Designing a minibinder for a Blepharisma stoltei ubiquitin-like domain-containing protein

Target sequence: MRITIEPERTLGIEAISVDPNYDDTIENVMCLISLKITTVSSSELELIYNGRLLPLSTTLDKQNIREGHTLQLKRRRTSCCTLL

Starting binder, 71 residues: MSEEEVERMFLEVIEEAREAEDLEEAQRLLKEFYARIPLSRLSSPLLPLMVELQHQALREVARREARRANQ

Predicted complex (target, then binder):
């Protein structure tokens, strides 16, 4: 299935499409994003769908994400270091 | 095309990227590869390894490019 990844403005990257399977985990989707976006580490990012943070261990079908849906890509707001 | 074939092609494009003159060419090679190969045909267990291999290759190209600039 094809889904669109819309990055937040501060990431400075354009929207991309990825073609995951329904049973792929969010972690797998982050890997697909990392292959296409070579300038930002996936460890600094998180995915949002319908205003909800997607845990890495859930799957696309468990979150009812379907063909043509859009996920938001944002910087992870971890407080243990200065933001880049 | 089989998953094994896609994996082999990925390894080949990584070696081409590692040999690139500069980072821009390496990234162009990868972008063109992803335009013709659907990543959904790749096995999930291999994706983290593929990400690591790509990161290592791009870091190597970037380091080599920086060394040339200092010469």
């Amino acid at each position: 299935m094809r889904i669109t990844i819309e990055p937040e403005r501060t990431l400075g990257i354009e929207a991309i499409s990825v073609d995951p399977n329904y049973d792929d985990t969010i972690e797998n989707v982050m890997c697909l994003i990392s292959l296409k976006i070579t300038t930002v580490s996936s460890s600094e990012l998180e995915l949002i769908y319908n205003g909800r943070l997607l845990p890495l261990s859930t799957t696309l079908d468990k979150q009812n994400i379907r063909e043509g849906h859009t996920l938001q890509l944002k910087r992870r707001r971890t407080s243990c270091c200065t933001l880049l | 095309m089989s998953e094994e074939e896609v994996e082999r092609m990925f390894l080949e494009v990584i070696e081409e990227a590692r040999e690139a003159e500069d980072l821009e060419e390496a990234q162009r090679l990868l972008k063109e590869f992803y335009a013709r190969i659907p990543l959904s045909r790749l096995s999930s267990p291999l994706l983290p390894l593929m990400v690591e291999l790509q990161h290592q290759a791009l870091r190597e190209v970037a380091r080599r490019e920086a060394r040339r600039a200092n010469q």

The target site includes the helical residues Glu27, Asn28, Cys31, Leu32, Ser34, Leu35 and Lys36, and the loop residues Asp19, Pro20, Asn21, Thr38 and Thr39. The binder meets it with helices 2 and 3 and the loop between them. All structures and binding outcomes here are computed, not measured.

Each variant is made from, and compared with, the working design: the best so far, initially the starting binder. Residues below belong to the binder unless marked as the target's.

1. Problem: Gln27 hydrogen-bonds to target Thr38, while Tyr34 and Met50 rest against target Leu35. What do Q27T, Y34W and M50V do to affinity? Solution: They lower predicted affinity. No reliable pose emerges, so contacts cannot explain the decline.

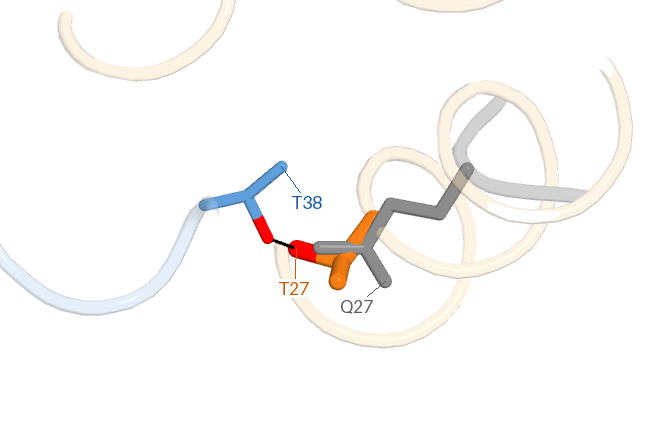
Q27T beside target Thr38, with the old side chain gray, the new one orange and target residues blue. The close-ups each come from a single predicted structure, whose polar contacts are dashed; some don't hold up in repeat predictions, and the text doesn't count them.

2. Problem: Leu39 touches target Leu32 and Leu35, Ser44 grazes target Asp24 and Asn28, and Gln54 contacts target Leu35 and hydrogen-bonds to its backbone. Is binding lost with L39M, S44A and Q54M? Solution: Yes, predicted binding declines sharply. The pose is uncertain, though methionine's inability to keep glutamine's hydrogen bond may contribute.

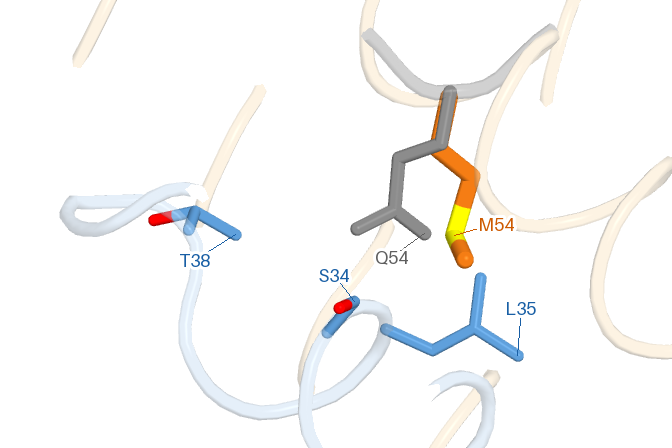
Q54M, laid onto the earlier design's pose, with target Ser34, Leu35 and Thr38.

3. Problem: Pro48 lies against target Cys31, and His55 has no steady contact. Does binding get worse or better with P48K and H55S? Solution: Better, by prediction, and this becomes the working design. Lys48 forms a salt bridge with target Glu27, while Ser55 makes no lasting contact. Lys31 now meets target Thr38, Ser40 bonds to the backbone of target Asp19, and Gln54 shifts its bond from the backbone of target Leu35 to that of target Ser34. The charge pair plausibly helps, but neither replacement is tested alone.

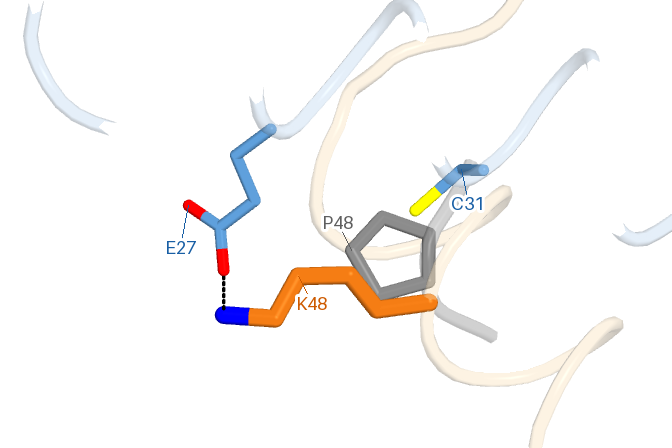
P48K with target Glu27 and Cys31.

4. Problem: Lys31 touches target Thr38, and Gln54 bonds to the backbone of target Ser34. Is it true that K31A with Q54K binds more poorly? Solution: No, modelled binding is comparable, and the working design stays. Ala31 loses the contact, but Lys54 bonds to the target backbone at Ser34 and Ile37, and Gln27 and Tyr34 also gain bonds to that backbone. Gains and losses may balance.

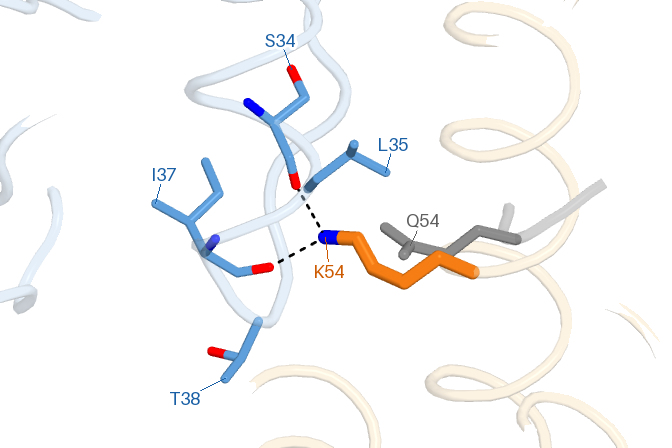
Q54K with target Ser34, Leu35, Ile37 and Thr38.

5. Problem: Tyr34 contacts target Leu35, and Lys48 pairs with target Glu27. Where does the Y34E, K48V variant stand? Solution: Behind the working design in predicted binding. Glu34 still touches target Leu35, but Val48 only brushes target Cys31, and Lys31 leaves target Thr38. Losing the salt bridge is a likely cost.

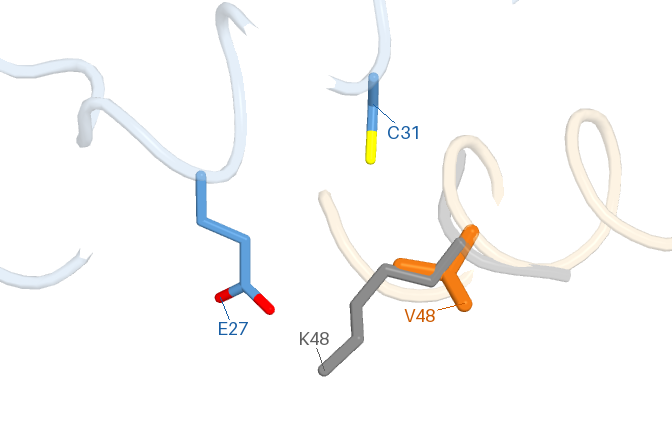
K48V with target Glu27 and Cys31.

6. Problem: Lys31 meets target Thr38, Tyr34 meets target Leu35, and Val51 sits against target Cys31, Ser34 and Leu35. Does the K31A, Y34D, V51I variant retain less affinity? Solution: Yes, far less is predicted. No dependable pose results, so a misplaced charge at 34 or crowding at 51 remains conjecture.

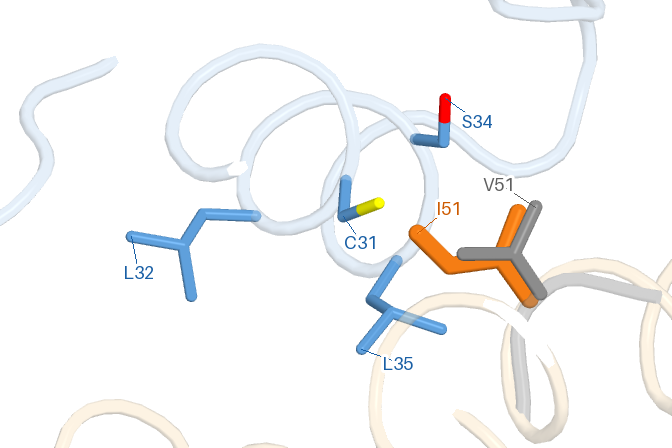
V51I, laid onto the earlier design's pose, with target Cys31, Leu32, Ser34 and Leu35.

7. Problem: Leu39 touches target Leu35, and Leu47 touches target Leu32. What do L39I and L47M do to affinity? Solution: They greatly lower computed affinity. Both contacts persist, and Met47 also reaches target Leu35, so the contacts do not explain the drop. Exact side-chain shape may matter as well as hydrophobicity.

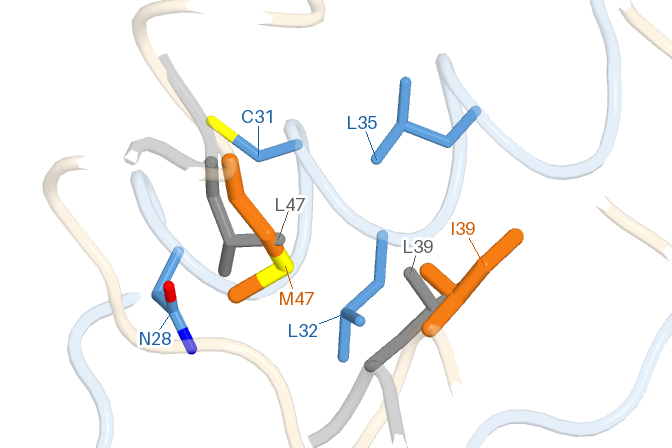
L47M and L39I with target Asn28, Cys31, Leu32 and Leu35.

8. Problem: Ser40 hydrogen-bonds with target Asp19 and Asn21, and Leu47 rests on target Leu32. Is binding lost with S40Q and L47V? Solution: Yes, expected binding falls steeply. The binder cannot be placed reliably. Glutamine may be too long for the loop, or valine too short to replace leucine.

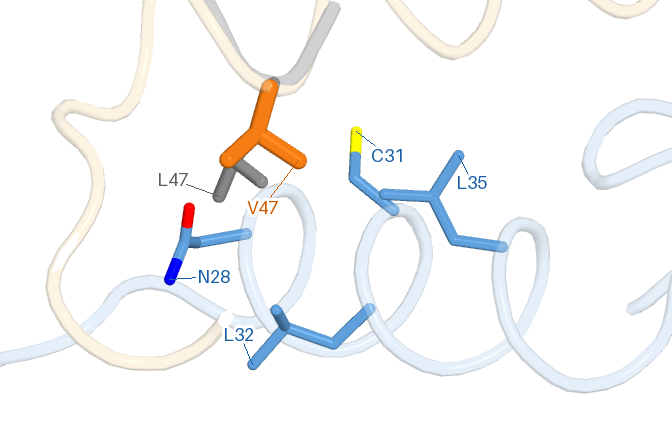
L47V with target Asn28, Cys31, Leu32 and Leu35.

9. Problem: Tyr34 and Met50 contact target Leu35, and Leu47 contacts target Leu32. Does binding get worse or better with Y34V, L47I and M50W? Solution: Much worse, by prediction. Val34 and Trp50 keep their partner, but Ile47 moves to target Cys31 and Leu35. Leu39 picks up target Leu32, and Ser40 loses its bond to target Asp19. Repacking may unsettle the loop.

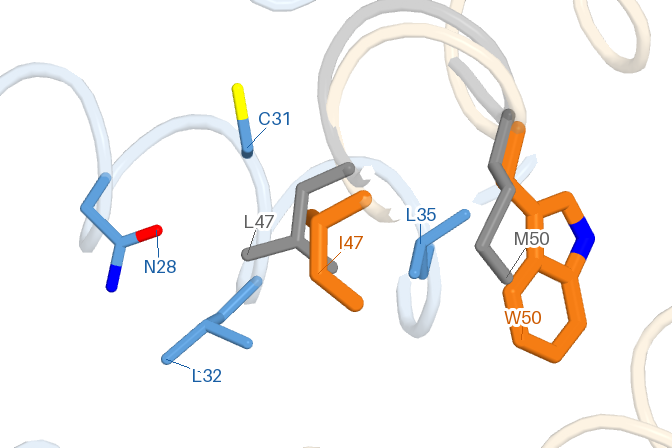
L47I and M50W with target Asn28, Cys31, Leu32 and Leu35.

10. Problem: Tyr34 leans on target Leu35, and Lys48 pairs with target Glu27. Is it true that Y34R with K48E binds more poorly? Solution: Yes, as modelled. Arg34 bonds to the target backbone at Leu35 and Lys36, but Glu48 sits near the like charge of target Glu27, and Lys31 leaves target Thr38. Trading attraction for repulsion probably outweighs the new bonds.

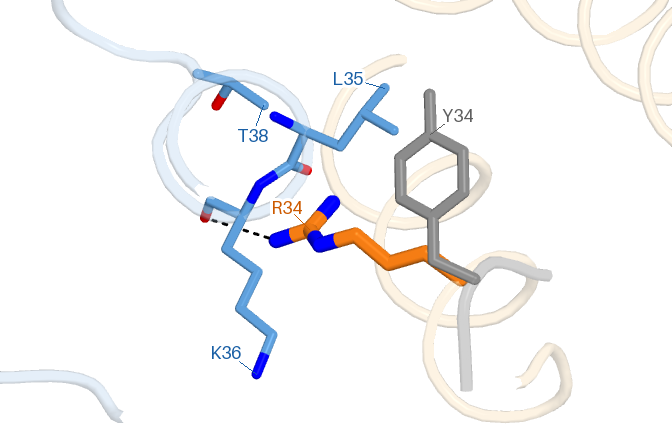
Y34R with target Leu35, Lys36 and Thr38.

11. Problem: Glu3, in helix 1, has no steady contact, and Gln54 bonds to the backbone of target Ser34. Where does the E3D, Q54K variant stand? Solution: About level in predicted binding, so it is not kept. Asp3 stays uninvolved, Lys54 again bonds to target Ser34 and Ile37, and Lys31 loses target Thr38. Either glutamine or lysine apparently serves as the hydrogen-bond donor.

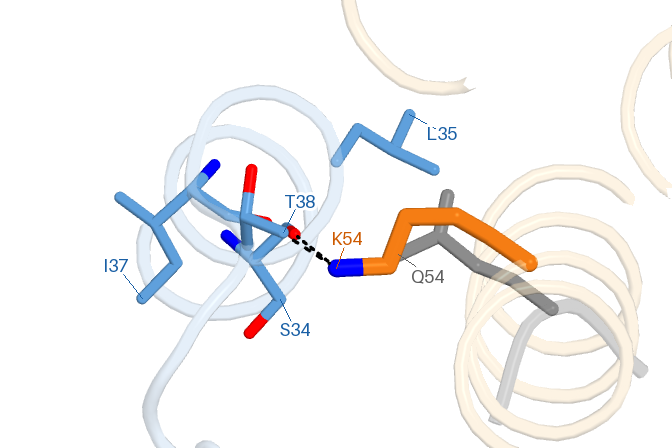
Q54K with target Ser34, Leu35, Ile37 and Thr38.

12. Problem: Ser40 bonds with target Asp19 and Asn21, Leu47 touches target Leu32, and Met50 touches target Leu35. Does the S40M, L47Y, M50F variant retain less affinity? Solution: Yes, computed affinity is far lower. There is no trustworthy pose, but three larger side chains may overfill the interface.

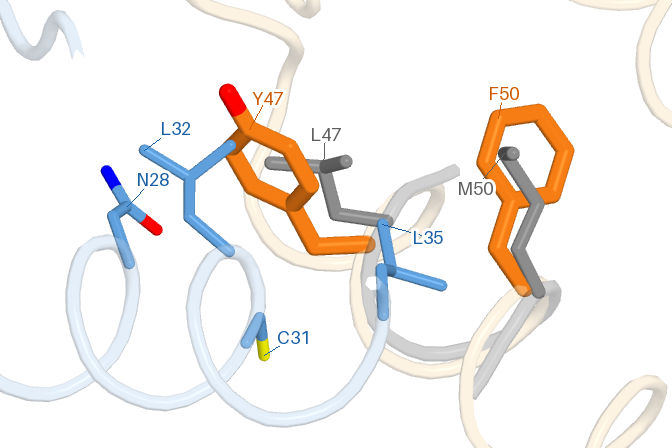
L47Y and M50F with target Asn28, Cys31, Leu32 and Leu35.

13. Problem: Tyr34 contacts target Leu35, and Lys48 bridges to target Glu27. What do Y34A and K48P do to affinity? Solution: They lower predicted affinity. Ala34 touches target Lys36, Phe10 reaches target Leu35, and Pro48 returns to target Cys31. The missing salt bridge may again be responsible, though it is not isolated.

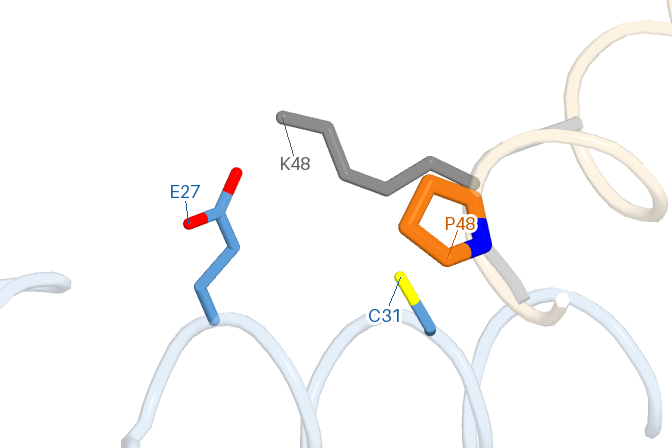
K48P with target Glu27 and Cys31.

14. Problem: Lys31 touches target Thr38, Val51 nestles against target Cys31, Ser34 and Leu35, and Gln54 bonds to target Ser34. Is binding lost with K31D, V51T and Q54M? Solution: Yes, modelled binding declines. Asp31 and Thr51 only skim the target, while Met54 touches target Leu35 and Thr38 without a hydrogen bond. Looser packing and the lost bond may both count.

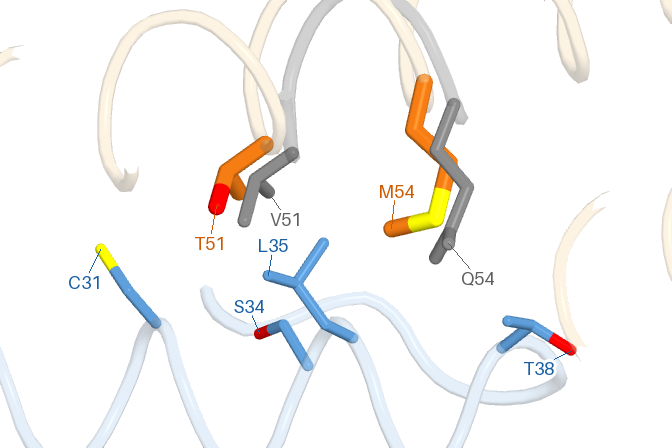
V51T and Q54M with target Cys31, Ser34, Leu35 and Thr38.

15. Problem: Tyr34 rests on target Leu35, while Ala35 and Gln56 have no steady contact. Does binding get worse or better with Y34A, A35N and Q56R? Solution: Much better, by prediction, and this becomes the working design. Ala34 touches target Leu35, Asn35 grazes target Lys36, and Arg56 has no lasting partner. Lys31 leaves target Thr38, while Gln27 bonds to it through its own backbone and packs against target Thr38 and Thr39. A smaller residue at 34 may let helix 2 settle differently, but Y34A also appears in the weaker variant 13, so credit belongs to the combination.

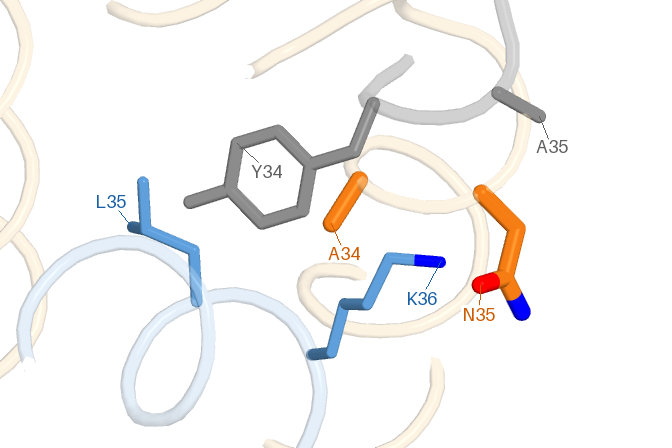
Y34A and A35N with target Leu35 and Lys36.

16. Problem: Gln27 engages target Thr38 and Thr39, and Leu58 touches target Thr38. Is it true that Q27K with L58R binds more poorly? Solution: Yes, predicted binding is far weaker. Both new residues touch target Thr38, and Arg58 bonds to its backbone. However, position 27 loses its hydrogen bond and its contact with target Thr39, while Ser44 and Gln54 lose bonds to target Asn28 and Ser34, respectively. Such scattered losses suggest a shifted binder.

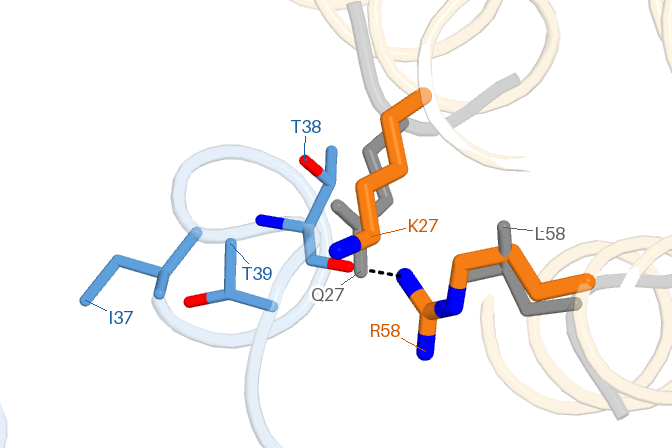
Q27K and L58R with target Ile37, Thr38 and Thr39.

17. Problem: Gln27 meets target Thr38 and Thr39, Met50 meets target Leu35, and Val51 meets target Cys31, Ser34 and Leu35. Where does the Q27A, M50F, V51M variant stand? Solution: Far behind the working design in computed binding. No credible pose emerges. Added bulk against the target helix and lost glutamine packing are possible causes.

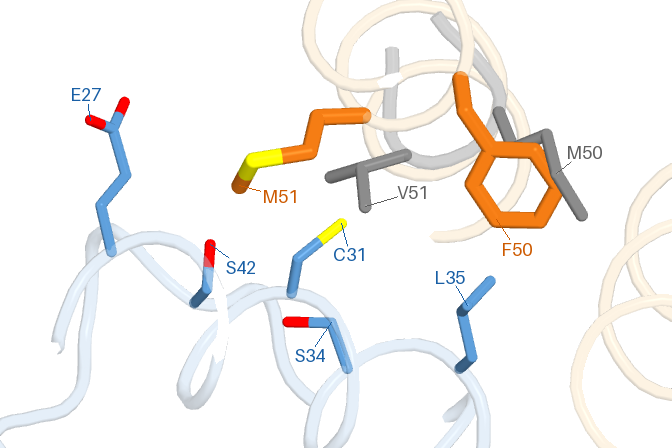
V51M and M50F with target Glu27, Cys31, Ser34, Leu35 and Ser42.

The best design overall is variant 15, carrying Y34A, A35N, P48K, H55S and Q56R. It is predicted to bind far better than the start, with a confidently modelled interface.

Final sequence: MSEEEVERMFLEVIEEAREAEDLEEAQRLLKEFANRIPLSRLSSPLLKLMVELQSRALREVARREARRANQ

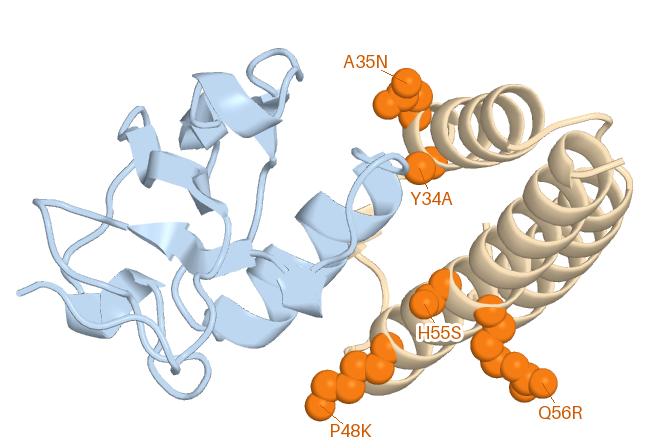
The final complex, with the target pale blue, the binder pale orange and side chains that differ from the start as orange spheres.

The predictions favor a closely fitted nonpolar surface over target Cys31, Leu32 and Leu35, supplied by Leu39, Leu47, Met50 and Val51, with a small Ala34 when Asn35 and Arg56 accompany it. Around this patch, they favor a positive Lys48 opposite target Glu27 and a donor at 54, glutamine or lysine, for the backbone of target Ser34. Small, polar Ser40 and Ser44 bond to target Asp19 and Asn28, respectively, while Gln27 and Leu58 cover target Thr38.

The predictions disfavor variants that remove or reverse the charge at 48, put aromatic bulk at 47 or 50, enlarge Ser40, replace Gln27 or put methionine at 54. Even conservative replacements at 39, 47 and 51 appear only in variants predicted to bind less well. Because every variant combines replacements, these cautions apply most firmly to the combinations tried.